# Changing a nanobody against a clostridial alpha-E domain-containing protein

Target, an alpha-E domain-containing protein from Clostridia (possibly a single domain of it): MGIITLEKSDHLFWLGRYTERVHTTLKMYLKSSDRMIDSDPNYYAEYCKKIGITNIYGSRENFVKTYPFDESDPNSIISNLNRAYDNAIVMRDYIGTETMAYIQLAIDDIKTAERGDTPLADLMLAIDHILAFWGCVNDLIDDEQIRNIIKLGKGVERIDLYLSLNRCVSDIQKEYRRMKQFLAKSLMRYDESVLYTMDNMLSQYEFDYMNVRNLLRNLFVVSQ

Starting nanobody, numbered sequentially along the chain: QVQLVESGGGLVQAGGSLRLSCGASGTGPSFIYMGWYRQASGKQRELVASIRSSGRTKYADSVKGRFTISRDNAKNTVYLQMNSLKPEDTAVYYCKAEGFTLLGPVDYWGQGTQVTVSS

Folding the sequences together gives this model.
């Protein structure tokens, strides 16, 4: 088992978090585009509220046209994917070239979609390349700790988004069980009392989503 | 603690050159983003140039072709080569870097270095 520094684990963790954030928000964008276009001109504003982004777009049409592509918007899909790629570059010696290349291919897909005639098809290809990235994480990263730090980032991000999106209790419980497996194999430091509290809350039939979300944010806040 | 330290500012005649540098003191993280901002007296702070760990750069329109940003990843240091300086480039120049903790991205700012371009 190799020794990984705290700084390096942060980059692997946020590689996983940003890649999952892109995957979920892009899927939601594609699923929601018909509703935004056809039936509810204000749905995009609710979308922004649910995923926690500032509505800088002014209209449904401008949101649909710009949100995936606006690199000046720190909350855009491309900006989050650029952050995933930046973290992958820092950690390239640990994750390998093929793993990193699929994030770059997803970036290229989004850029092609902005310039091209078939933007929905090109955005769907970006999703395929993100899935290939996860295939590489699972199959090509032999170091169990490195692999599971990235997967822990994915799990934490997914739970955080599911809570914000008000997904059903069983979905959140399922992702929590998966996240704990990744946490154990990652060897990451965490607050044991926070995890114990989360275990108790998430074993129940129902629970306060905001309280779980706050606990999740504090899980990695450890005293030195 | 991570602290950014700028150097290279000073007084220069119009048409001259300066090279700013910025690095972390002590044991610093690997930054994913490093950049230079400037603030002229009575104005808002503006982006001058930025560089990502991928090597991708951005420049303000007012400095394109005159300024070049670069980084040394081994030293975790960013540089701004400023050529063909004009009086309107006079400002305090601030270094910014973005790193990560498990809690999220963290912005680091330097204290600033004065650049004065005399006509």

Nobody has measured binding for these designs, and every structure and outcome here is a computed prediction.

Candidate 1. The binder's changes are I32T in CDR1, where isoleucine rests against target D86, and G99T in CDR3, where glycine has no consistent partner. Predicted affinity rises sharply, and this candidate replaces the starting design as the reference. T32 reaches target D86 and N87, T99 grazes target H11, and other binder residues gain contacts with target N82, R83 and I89. Small polar side chains may seat the loops better on this polar patch, though their contributions cannot be separated.

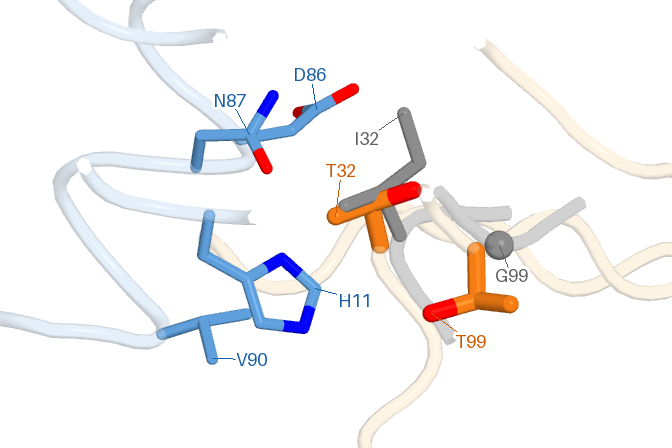
I32T and G99T beside target H11, D86, N87 and V90, with old side chains gray, new ones orange and target residues blue. The close-ups each come from a single predicted structure, whose polar contacts are dashed; the description keeps to bonds found in a majority of the models.

Candidate 2. S53G alters a CDR2 serine that hydrogen-bonds to the target's D86 backbone and touches I89. F100P replaces a CDR3 ring lying against target W14, Y18, R83 and N87. The pair scores below the reference. G53 only brushes its former partners, and P100 meets target D10, H11 and W14. Losing the hydrogen bond, the broad aromatic surface or both probably loosens the fit.

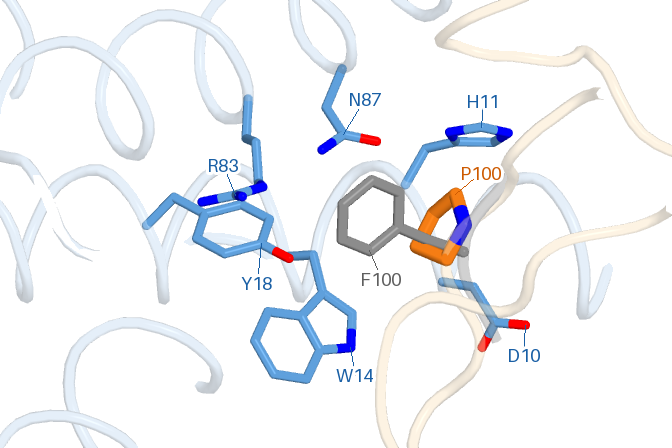
F100P among target D10, H11, W14, Y18, R83 and N87.

Candidate 3. S54L enlarges a CDR2 residue touching target Y85 and I89, while T101R replaces a CDR3 residue whose backbone hydrogen-bonds to target W14. Predicted binding is much weaker. R101 preserves that bond, but L54 loses Y85, and binder S53 loses its hydrogen bond to target D86. Leucine may displace CDR2, although the arginine could also be costly.

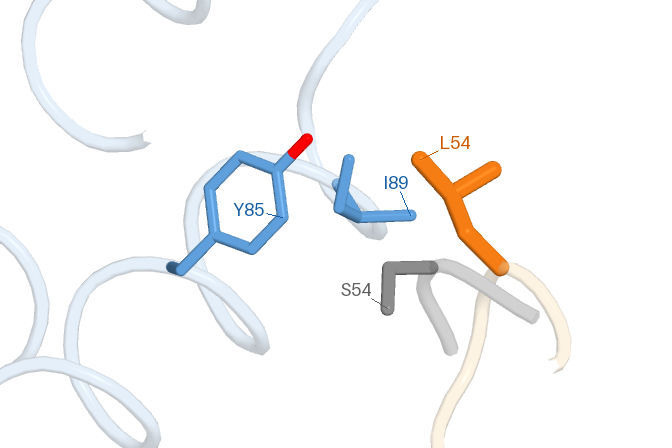
S54L next to target Y85 and I89.

Candidate 4. F100Y and L102Y both lie in CDR3. F100 contacts target W14, Y18, R83 and N87; L102 touches target F13, M188 and F220 and bonds through its backbone to D10 and W14. The result is a predicted gain, and both changes enter the reference. Y100 hydrogen-bonds to target Y18 and trades R83 for H11, while Y102 keeps the W14 bond and lies against target F220 and V221. Adding a polar group while retaining aromatic packing plausibly helps, but neither change is tested alone.

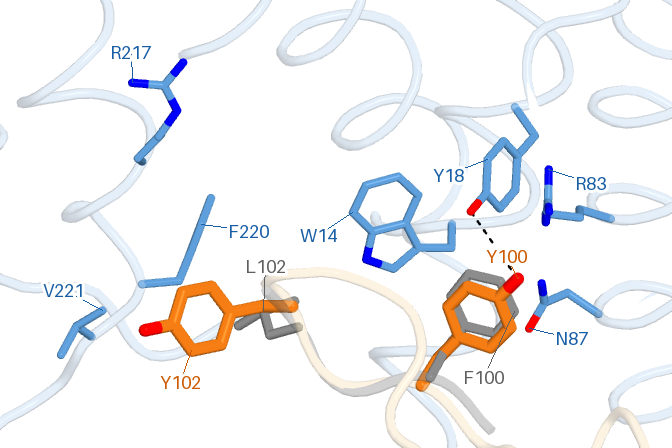
F100Y and L102Y with target W14, Y18, R83, N87, R217, F220 and V221.

Candidate 5. S30T modifies a CDR1 residue whose backbone bonds to target E7 and H11, and R56S removes a CDR2 positive charge near target K111. The combination is predicted to be neutral, so the reference stays. T30 bonds to E7 and touches target V90 but loses H11, while S56 has no lasting contact. Small gains and losses may cancel.

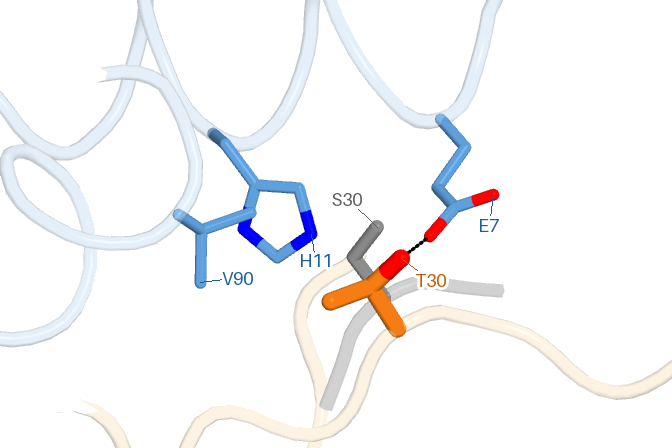
S30T beside target E7, H11 and V90.

Candidate 6. P29H replaces a CDR1 proline touching target E7. Y100H replaces the ring that contacts target H11, W14 and N87 and hydrogen-bonds to Y18. Predicted affinity hardly moves, and neither change is kept. H29 skims E7, while H100 retains W14, N87 and the Y18 bond, suggesting that another polar aromatic ring can serve here.

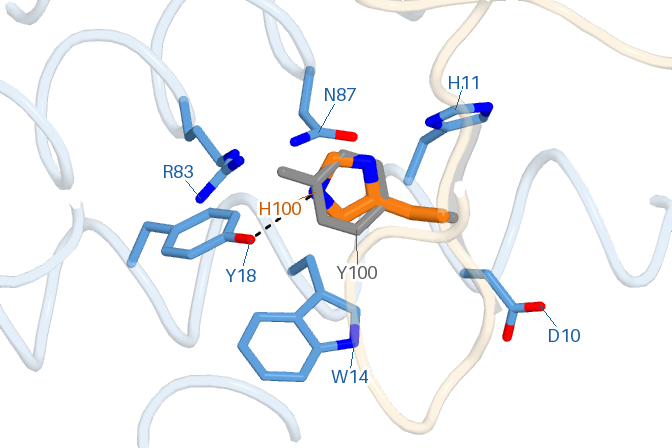
Y100H among target D10, H11, W14, Y18, R83 and N87.

Candidate 7. The changes are S53L, Y102Q and, also in CDR3, G104T. S53 engages target D86 and I89, Y102 engages target W14, F220 and V221, and G104 grazes W14. Predicted affinity falls steeply. L53 moves to target V90, Q102 only brushes W14, T104 has no stable partner, and binder S30 loses its backbone bonds. The binder appears to shift, perhaps through lost hydrophobic packing or altered loop shapes, with no single change clearly responsible.

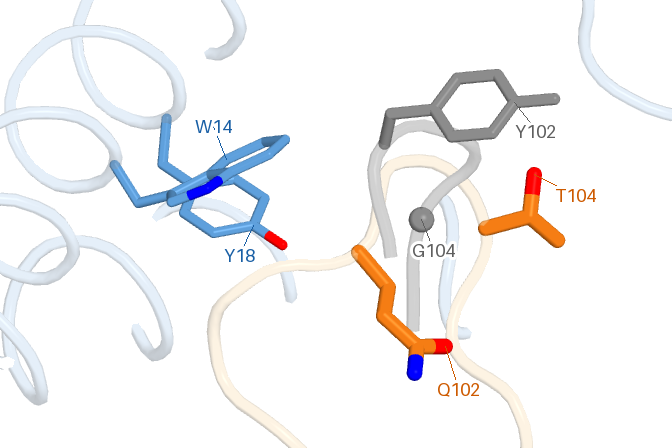
Y102Q and G104T near target W14 and Y18, with the old binder superimposed on the new pose.

Candidate 8. P29H and S30T alter the CDR1 stretch facing target E7 and H11, and Y100S removes the ring set against target H11, W14, Y18 and N87. This candidate scores far below the reference. H29 gains a hydrogen bond to target D10 and T30 touches target V90. S100 still meets W14 and bonds to N87, but loses H11 and Y18. Both CDR1 changes appear in earlier neutral candidates, so suspicion falls on the missing ring, without proof.

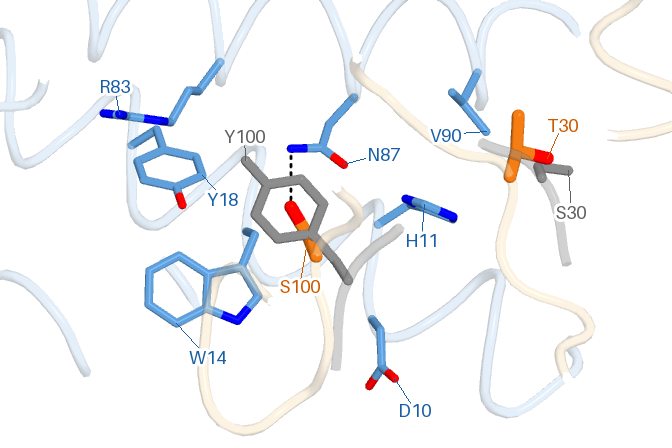
Y100S and S30T with target D10, H11, W14, Y18, R83, N87 and V90.

Candidate 9. P29L replaces the proline against target E7, and Y102L restores leucine where tyrosine covers target F220 and V221. Predicted binding is about as strong as before, and the reference stands. L29 keeps E7, while L102 fits against target D10, F13, M188 and F220. This largely hydrophobic patch seems to accept either leucine or tyrosine.

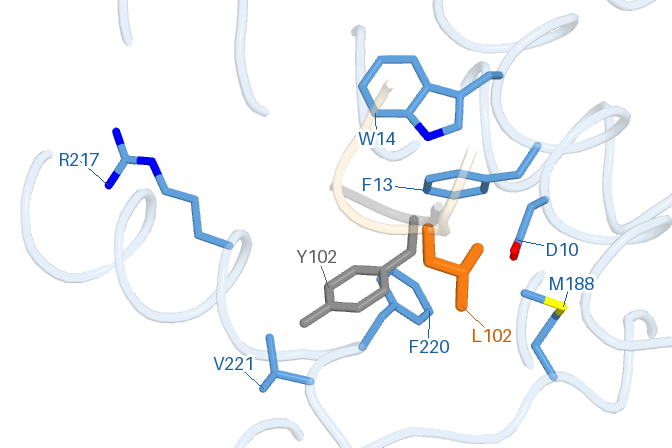
Y102L among target D10, F13, W14, M188, R217, F220 and V221.

Candidate 10. S30R and S54M lengthen two serines, the first bonded through its backbone to target E7 and H11, the second touching target Y85. Together they are predicted to be deleterious. R30 keeps its bonds and adds one to the target's V90 backbone, but approaches target K8; M54 stays on Y85. Charge repulsion or extra bulk in CDR2 may outweigh the added contacts.

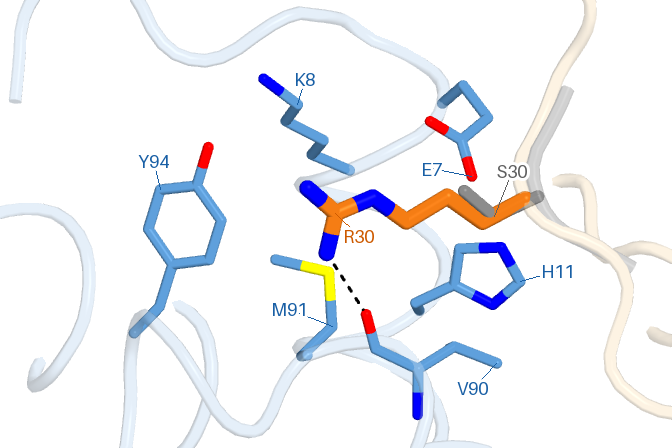
S30R beside target E7, K8, H11, V90, M91 and Y94.

Candidate 11. R52N replaces the CDR2 arginine salt-bridged to target D86, S54I the serine on target Y85, and T101A the threonine whose backbone bonds to target W14. A large predicted loss follows. The binder cannot be placed reliably, so its new contacts are unknown. Removal of the salt bridge is one plausible cause, but the other changes may contribute.

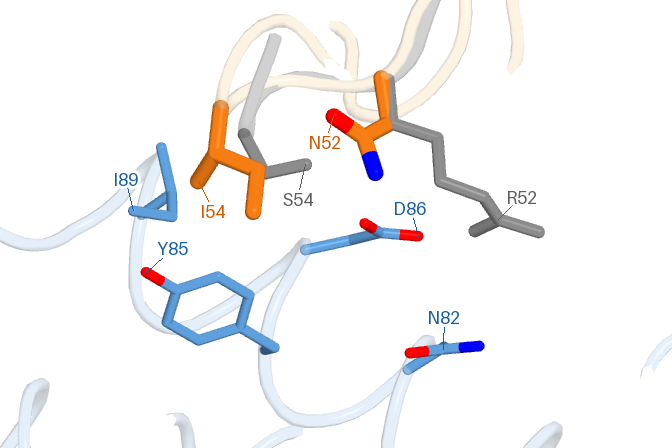
S54I and R52N near target N82, Y85, D86 and I89, with the variant superimposed on the earlier design's pose.

Candidate 12. F31G removes a CDR1 ring that grazes target V90, and L103N replaces a CDR3 leucine lightly touching target W14 and R217. Predicted affinity falls. Both positions keep their faint contacts, and N103 also brushes target V221, but binder S30 loses its bond to target H11. The contacts explain little; the original side chains may help shape their loops.

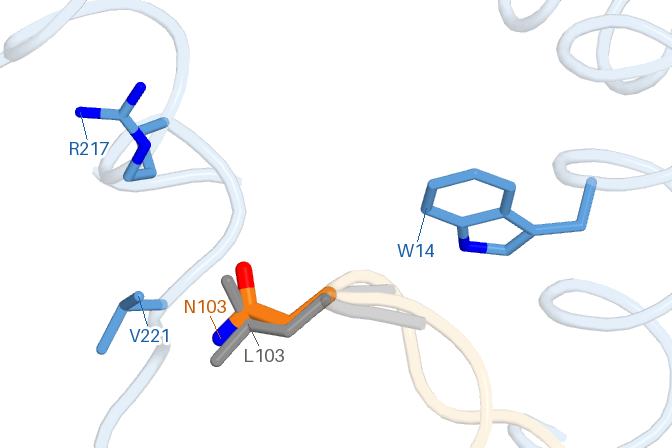
L103N next to target W14, R217 and V221.

Candidate 13. P29L and S30T come together, replacing the proline on target E7 and the serine bonded to target E7 and H11. The pair scores about level with the reference and is not carried forward. Those contacts persist and T30 adds target V90, while binder Y100 switches its hydrogen bond from target Y18 to R83. This part of CDR1 seems tolerant of modest changes.

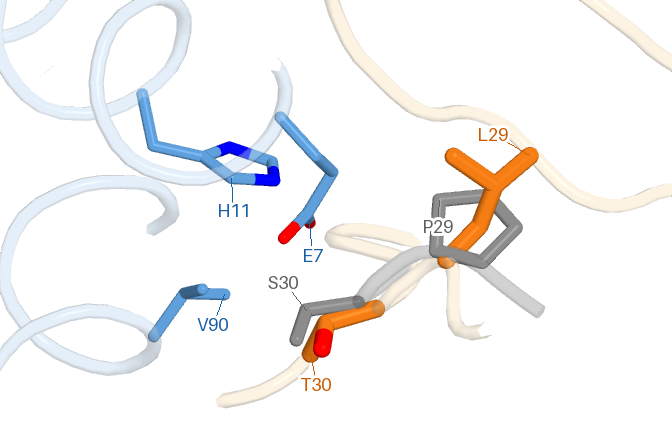
S30T and P29L beside target E7, H11 and V90.

Candidate 14. R56W replaces the arginine near target K111, and T101M the threonine bonded through its backbone to target W14. Predicted binding is weaker. W56 settles against target Y85 and I107 and M101 keeps the bond, but binder Y100 loses target H11. A longer side chain at 101 might disturb CDR3, consistent with candidate 3, though a cost from tryptophan cannot be excluded.

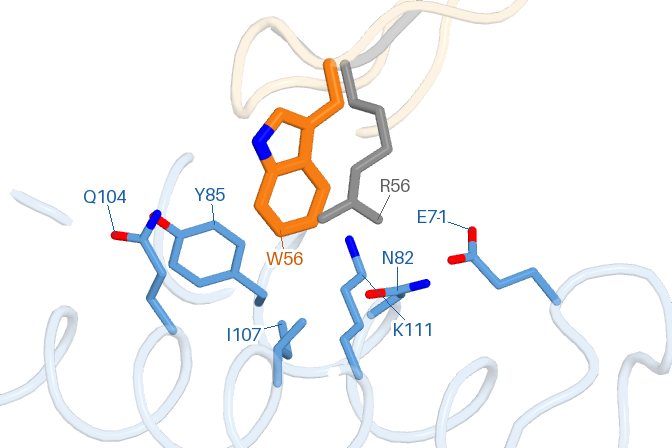
R56W among target E71, N82, Y85, Q104, I107 and K111.

Candidate 15. S30T, Y33L and S53I are combined. S30 bonds to target E7 and H11, Y33 in CDR1 has no regular target partner, and S53 bonds to the target's D86 backbone and touches I89. This candidate scores above the reference and takes its place. T30 keeps E7 and trades H11 for target V90, L33 stays out of contact, and I53 lies against D86 and I89 without the hydrogen bond. Added hydrophobic packing may help, but no change is isolated. Binder E98 also gains a salt bridge to target R83, which explains little because it appears in neutral and lower-scoring candidates too.

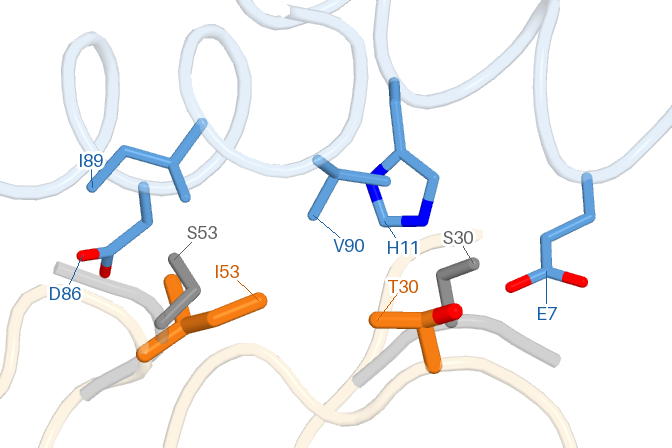
S30T and S53I with target E7, H11, D86, I89 and V90.

Candidate 16. R56K replaces an arginine now salt-bridged to target E71 and still near K111, and L103Y replaces the leucine skimming target W14 and R217. There is no clear predicted gain or loss, so the reference is retained. K56 has the same charged neighbours, and Y103 rests against target R217 and V221. Lysine apparently stands in for arginine, and the extra packing brings no evident benefit.

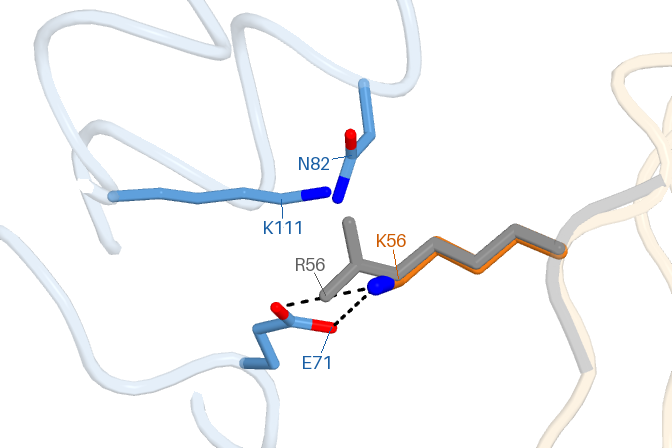
R56K beside target E71, N82 and K111.

The best design overall is candidate 15, which carries S30T, I32T, Y33L, S53I, G99T, F100Y and L102Y. Its predicted binding is far stronger than the starting nanobody's, and its interface is modelled with confidence.

Final sequence: QVQLVESGGGLVQAGGSLRLSCGASGTGPTFTLMGWYRQASGKQRELVASIRISGRTKYADSVKGRFTISRDNAKNTVYLQMNSLKPEDTAVYYCKAETYTYLGPVDYWGQGTQVTVSS

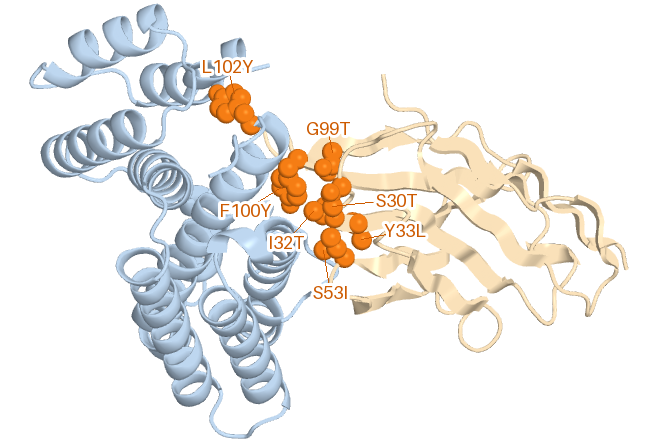
The final complex, with the target pale blue, the binder pale orange and side chains that differ from the start as orange spheres.

Against this target, the predictions favor an aromatic ring at binder position 100, facing target H11, W14, Y18 and N87, and tyrosine or leucine at 102, on the hydrophobic patch around target F220. Backbone bonds from binder 101 and 102 hold target W14. In CDR2 they favor R52 paired with target D86, isoleucine at 53 against target I89, and a small serine at 54 beside target Y85. Threonines at binder 32 and 99 are favored as a pair, while positions 29, 30, 56 and 103 allow some variation.

The predictions disfavor candidates that remove the ring at binder 100, put glutamine at 102, enlarge 54, replace R52 or T101, or bring a positive charge near target K8. Hydrophobicity at 53 is no guarantee, since leucine there accompanies a large predicted loss. Because the changes always come in groups, each single-position preference remains an inference.